The starting design was a nanobody that laid all three CDRs and a little framework against a mostly helical face of a DUF982 domain-containing protein from Rhizobiaceae.

Target: MLSVIWDNALAILLPGMPRAMEIKDPRNAMFVLAEKWPVTYGRAFQRALAFCAKAIEGKCSPSKARLAFLAAAREANVVVVR

Starting nanobody: QVQLVQSGGGLVQAGGSLRLSCAASVRLSSIFIVGWYRQAPGKQRELVADITSSGKAHYADSGKGRFTISRDNAKNTVYLQMNRLKPEDTAVYYCHALVFDGLPRYAWGQGTQVTVSS

Predicted structure:
């Protein structure tokens, strides 16, 4: 199965990072949520983890994971640059 | 805490093969995704390949068709078979695992140097 990247990659600015980070797909998003996210709690955070995991397994569309990630960013006050 | 112990790197001539191993301190069935990243001098760490708990493999374009990732649940070990190696594959290879059972936990292996000479 060819991996379908998000229609438009996201760019986010994590607290303490000098440059925005590009997030191209649910696998990238899962990595950032698991290892670099500023909080480890929140309803939107948990949903983003779950949808990204489902998208990696091909059990939901990459677009749904993208929307969940954006909601997690809003919840955590993570700046979305584009 | 998940611990990952790597082995199998080294020096090889172009066209040669290496197999990297990554032994986990937890059952592989508990690990949502495990795989390898690599980092060449002066470059960002990049994904090489990973495999999910269900056995779904994903390969970066740089190694597609030449690299194969596999799991041996009995040995709690993940393997990366690298064939037709090129000088451009020279890097430190890091095993990475993500456990997801309500909260994400992750680990990196210690790193294994792979050097491909022409």
């Amino acid at each position: 199965m060819l991996s379908v990247i998000w229609d438009n990659a996201l760019a986010i600015l994590l607290p303490g990072m000098p440059r925005a980070m590009e997030i191209k797909d649910p696998r990238n998003a899962m990595f950032v949520l698991a290892e670099k996210w500023p909080v480890t709690y929140g309803r939107a955070f948990q949903r983003a983890l779950a949808f990204c995991a489902k998208a990696i397994e091909g059990k939901c569309s990459p677009s749904k994971a993208r929307l969940a990630f954006l909601a997690a960013a809003r919840e955590a006050n993570v700046v979305v640059v584009r | 805490q998940v611990q990952l112990v790597q082995s199998g790197g080294g020096l090889v001539q172009a066209g040669g093969s290496l197999r990297l191993s990554c032994a986990a301190s937890v059952r592989l069935s508990s690990i949502f995704i495990v795989g390898w990243y690599r980092q060449a001098p002066g470059k960002q760490r990049e994904l090489v390949a990973d495999i999910t708990s269900s056995g779904k493999a994903h390969y970066a374009d740089s190694g597609k068709g030449r690299f194969t990732i596999s799991r041996d649940n009995a040995k709690n070990t993940v393997y990366l078979q690298m064939n037709r190696l090129k000088p451009e594959d020279t890097a430190v290879y890091y095993c990475h695992a993500l456990v997801f059972d309500g909260l994400p936990r992750y680990a990196w292996g210690q790193g294994t140097q792979v050097t491909v000479s022409s």

All structures here were predicted, and every statement about binding comes from scoring their interfaces, with nothing measured. Numbering is sequential along each chain, and residues belong to the nanobody unless marked as the target's.

F32 in CDR1 and L98, F100 and P104 in CDR3 covered a hydrophobic patch around target M30, A34, L49 and I56. Polar contacts ringed it: D50 formed a salt bridge with target R27, T52 and S54 hydrogen-bonded to target E57, and H96 to target E35.

The first mutant combined I33Y and S54Y. I33 had only grazed target R27 and I56, while S54 had bonded to target E57. Computed binding fell sharply, and no reliable pose emerged. Two bulky rings may have been too much for these sites.

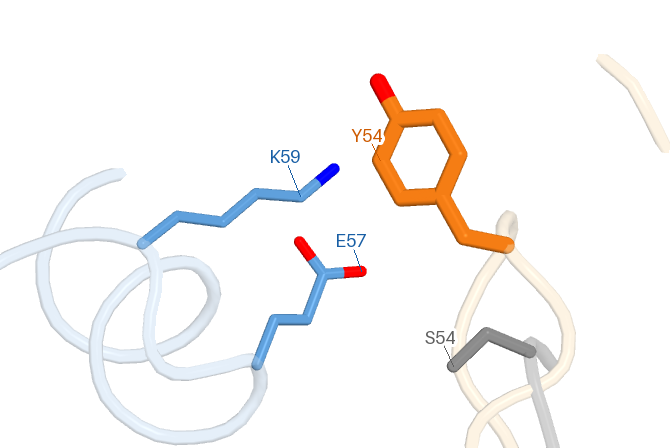
S54Y beside target E57 and K59, with the old side chain gray, the new one orange and target residues blue. These views use one predicted model apiece and draw its polar contacts as dashes; the discussion ignores those that don't recur across predictions.

Next came F32M, L98I and P104Q. F32 had rested on target M30, A53, I56 and E57, L98 on target M30 and A34, and P104 on target A34 and L49. Computed binding hardly moved. I98 kept both partners, M32 kept only target M30, and Q104 had no steady contact. Gains elsewhere, including Y37 against target F31, may have compensated.

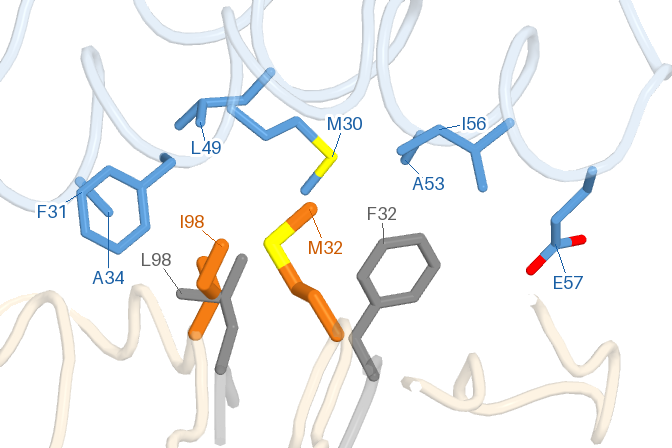
F32M and L98I near target M30, A34, A53 and I56.

Another mutant carried I33L, H58Y, G102N and Y106A. I33 had been marginal, H58 had leaned on target R27, the G102 backbone had bonded to target Q46, and Y106 had lain against target E35. Computed binding stayed level. Y58 additionally reached target S3, while N102 and A106 only brushed their partners, so gains and losses perhaps cancelled.

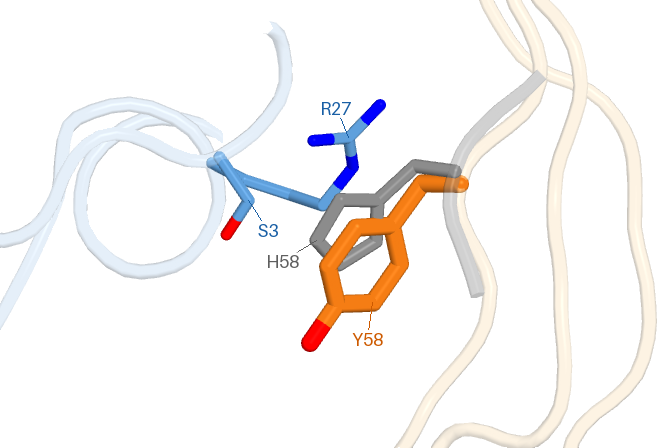
H58Y with target S3 and R27.

D50N, F100A, L103M and Y106F together altered the salt bridge to target R27, the ring covering target M30, L49 and A50, a glancing contact with target T40 and Q46, and the packing on target E35. Computed binding went far down, leaving no trustworthy pose. Losing both a charge and much hydrophobic surface was a plausible cause.

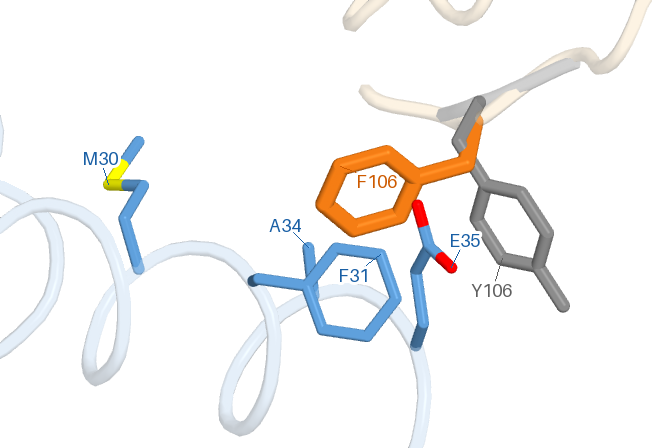
Y106F, laid onto the earlier pose, near target A34 and E35.

K56W, H96K and Y106R replaced a lysine bonded to the backbone of target E57 and two residues touching target E35. Computed binding went down, and the pose was uncertain. Placing positive charges near a glutamate was apparently not enough, although the tryptophan could also have been responsible.

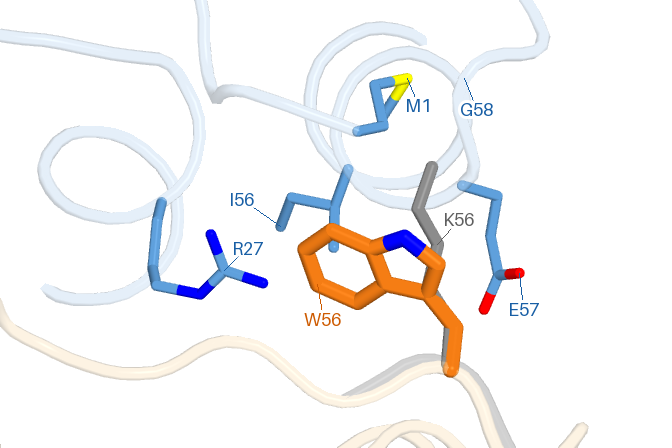
K56W, superimposed on the earlier pose, by target I56, E57 and G58.

I33R, L98D and Y106L changed the light contact with target R27 and I56, the leucine on target M30 and A34, and the tyrosine on target E35. A steep drop in computed binding followed, with no dependable pose. Burying aspartate against a nonpolar patch would be costly, and R33 might have repelled target R27.

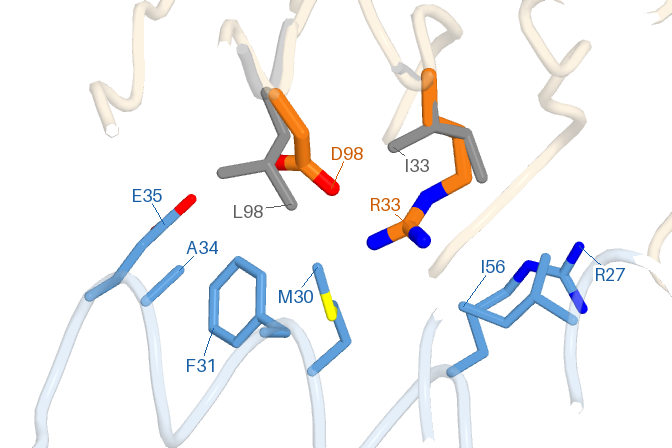
L98D and I33R, placed on the earlier pose, with target R27, M30 and A34.

F100L was tried alone, replacing the ring that lay on target M30, L49 and A50. Computed binding went up, and this mutant replaced the start as the working design. L100 held only target M30, while L103 settled against target T40. A smaller, still hydrophobic side chain may have let CDR3 sit more comfortably.

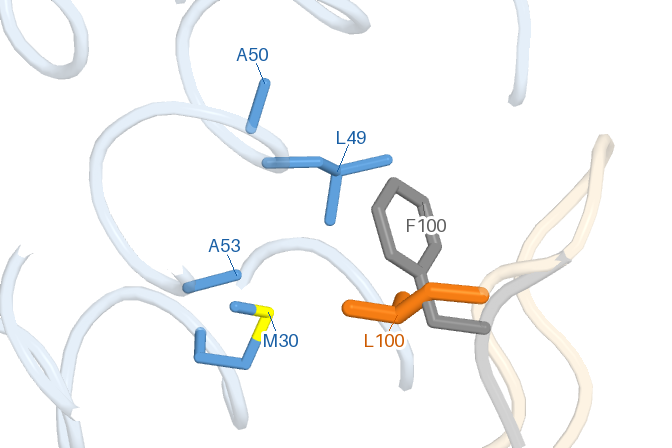
F100L among target M30, L49, A50 and A53.

V34I, K56R, H58Y and L103P were added to that background. V34 had no steady partner, whereas K56, H58 and L103 had touched target E57, R27 and T40, respectively. Computed binding rose, and all four were kept. R56 hydrogen-bonded to the backbone of target I56 and E57, Y58 stayed on target R27, and I34 and P103 made no steady contact. Arginine's multiple donors suit exposed carbonyls at a helix end, but its contribution was not isolated here.

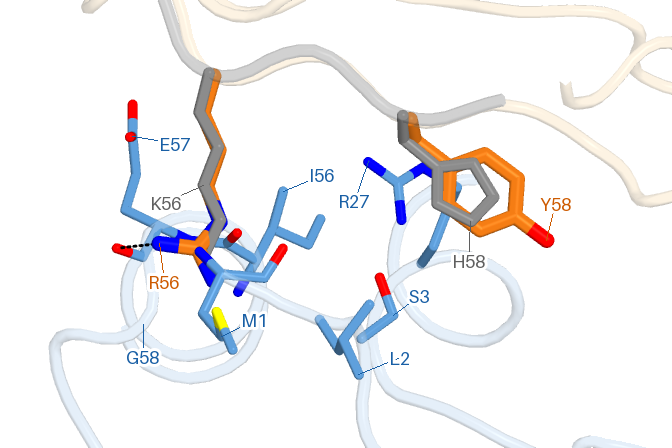
K56R and H58Y near target R27, I56 and E57.

D50R and Y106R put arginines in place of the aspartate paired with target R27 and the tyrosine against target E35. Computed binding plunged. No pose was reliable, but turning a salt bridge into two facing positive charges was a likely reason.

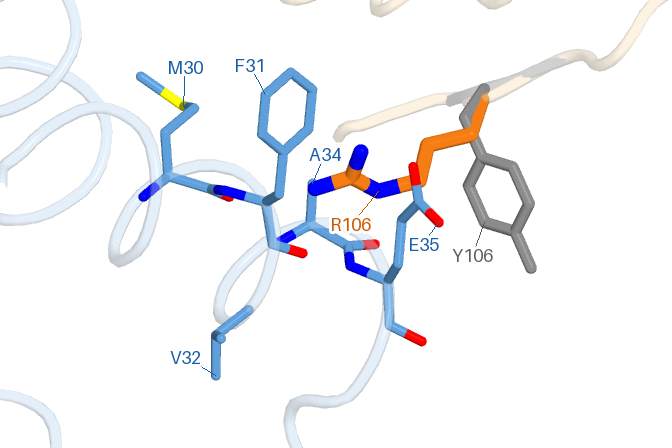
Y106R, overlaid on the earlier pose, near target F31, A34 and E35.

The next mutant paired L98V with G102N. L98 had sat on target M30 and A34, while G102 by now had no steady contact. The pair raised computed binding and joined the working design. N102 hydrogen-bonded to target Q46, V98 touched the patch only lightly, and F32 and Y106 gained packing on target M30 and A34, respectively. Either the new bond or a reseated loop could have helped, though N102 had made no such bond in the earlier background.

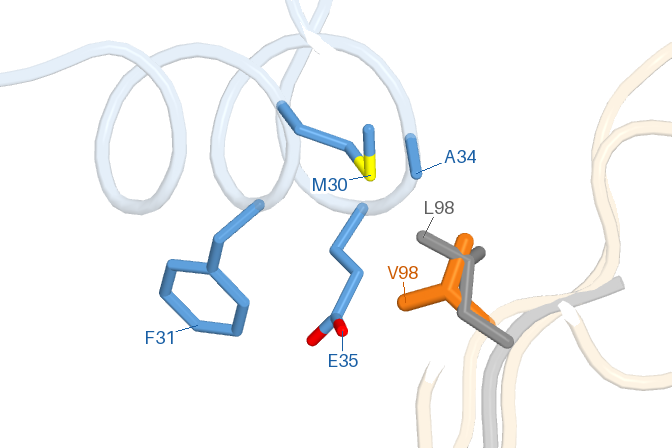
L98V with target M30, F31, A34 and E35.

S30D changed a CDR1 serine with no steady target contact. Computed binding was essentially unchanged, presumably because the aspartate found no partner either.

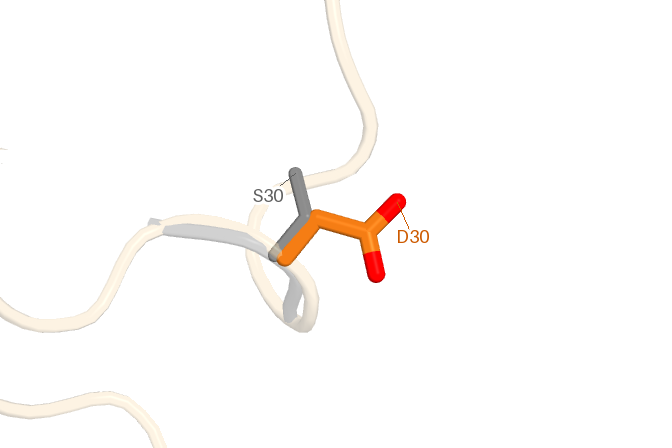
S30D, with no target residue close enough to draw.

F32Y and I33L altered the ring set among target M30, A53, I56 and E57, along with its lightly touching neighbor. Down went computed binding, by a wide margin, and no convincing pose remained. Since I33L had been tolerated in an earlier combination, suspicion fell on the tyrosine hydroxyl, which may have lacked room or a bonding partner.

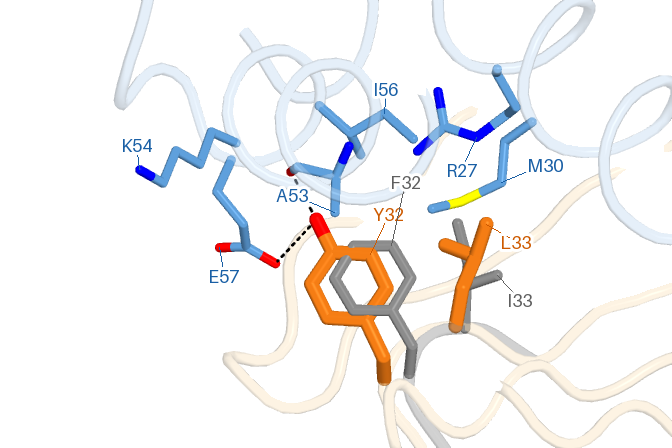
F32Y and I33L beside target M30, A53, I56 and E57.

R56K reverted an arginine that now made both a backbone hydrogen bond and a salt bridge with target E57. Computed binding held about steady, and R56 stayed in the working design. Lysine lost the salt bridge but kept the backbone bond and packing, suggesting that K56R alone did not explain the earlier gain.

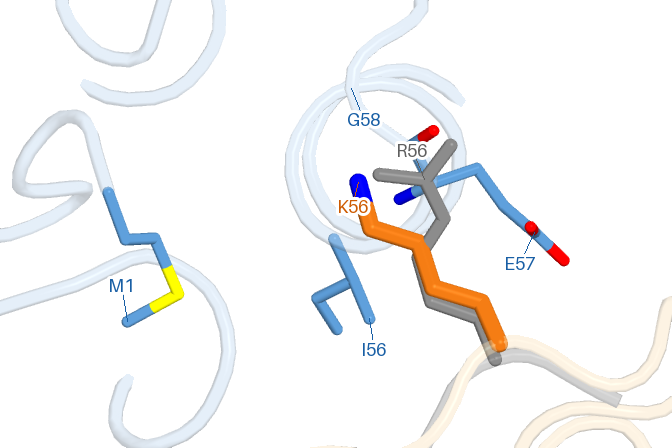
R56K next to target I56, E57 and G58.

F32M, I33L, D50E and R56S changed the ring on the hydrophobic patch, its marginal neighbor, and the salt bridges to target R27 and E57. The result was a large fall in computed binding, without a credible pose. The first two substitutions had each appeared in neutral mutants, so the longer acid at 50 or the short serine at 56 seemed likelier causes.

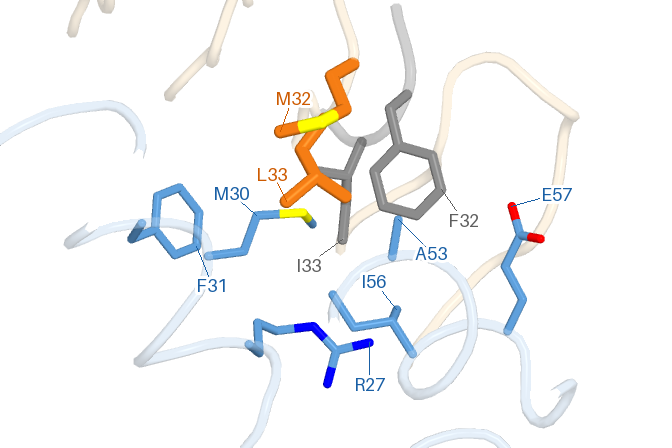
F32M and I33L near target R27, M30 and I56.

A57I enlarged a CDR2 residue with no steady partner. It made little difference to computed binding and was not kept. The isoleucine did not engage the target either.

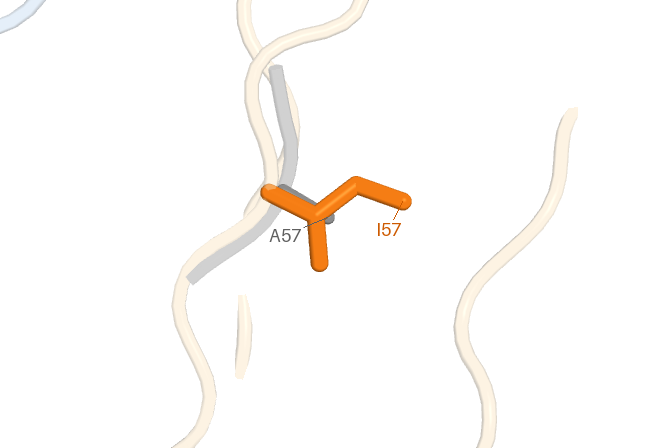
A57I, with no target residue near enough to show.

D101S, R105I and Y106S came together in CDR3, where only Y106 of the three had held steady contacts, on target A34 and E35. Computed binding climbed, making this the working design. S106 kept both contacts and added a hydrogen bond to target E35, which H96 released. Y37, L47 and V98 gained packing on target F31, R27 and A34, respectively. The small serine may have let the framework approach, although the other substitutions could have contributed.

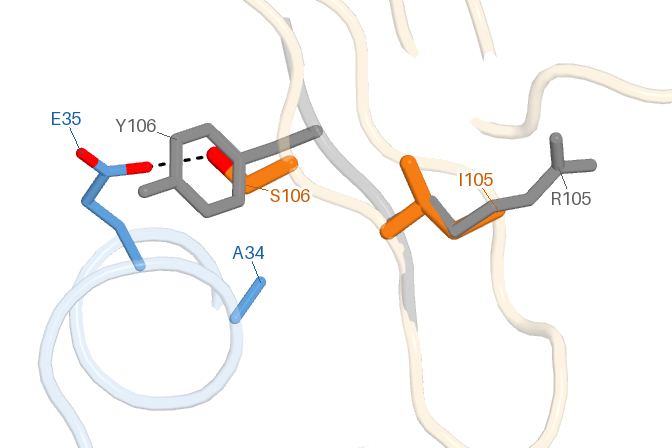
Y106S and R105I with target A34 and E35.

R56E, L100S and S106D replaced the arginine bonded to the backbone of target E57, the leucine now on target M30 and L49, and the serine bonded to target E35. Computed binding dropped heavily, and the pose could not be trusted. Acids facing two target glutamates probably caused repulsion, while serine would have uncovered hydrophobic surface.

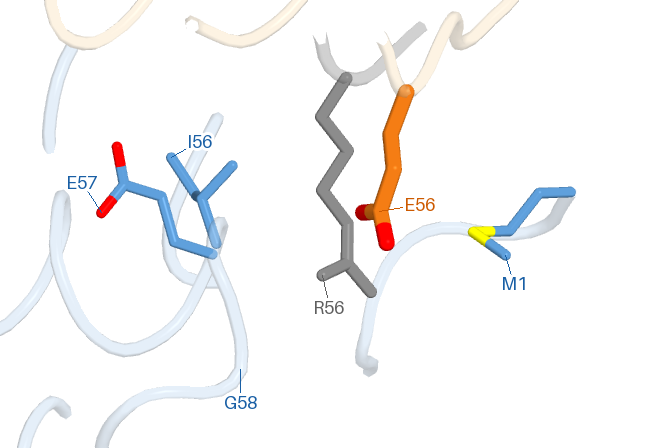
R56E beside target I56, E57 and G58.

The best design overall carried V34I, K56R, H58Y, L98V, F100L, D101S, G102N, L103P, R105I and Y106S, and its computed binding was far above that of the start.

Final nanobody: QVQLVQSGGGLVQAGGSLRLSCAASVRLSSIFIIGWYRQAPGKQRELVADITSSGRAYYADSGKGRFTISRDNAKNTVYLQMNRLKPEDTAVYYCHAVVLSNPPISAWGQGTQVTVSS

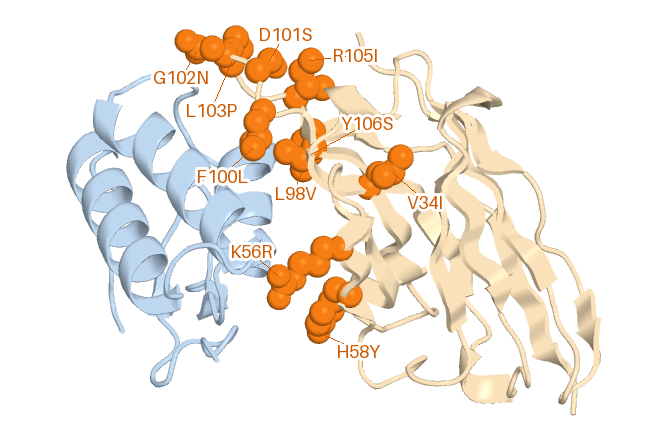
The final complex, with the target pale blue, the nanobody pale orange and side chains that differ from the start as orange spheres.

For this target, the predictions favored a nonpolar center of modest bulk: phenylalanine at 32, valine at 98 and leucine at 100, covering target M30, A34, L49 and I56, with Y37 and W108 on target F31. Around it they favored matched polar groups: aspartate at 50 for target R27, small hydroxyls at 52 and 54 plus arginine or lysine at 56 for target E57, asparagine at 102 for target Q46, and serine at 106 for target E35. Positions 30 and 57 were indifferent to what was tried.

The predictions disfavored mutants that replaced D50, put tyrosine at 32, made 98 or 100 polar, or set like charges opposite target R27, E35 or E57. All of those warnings came from combined substitutions, so blame for any single one remains an inference.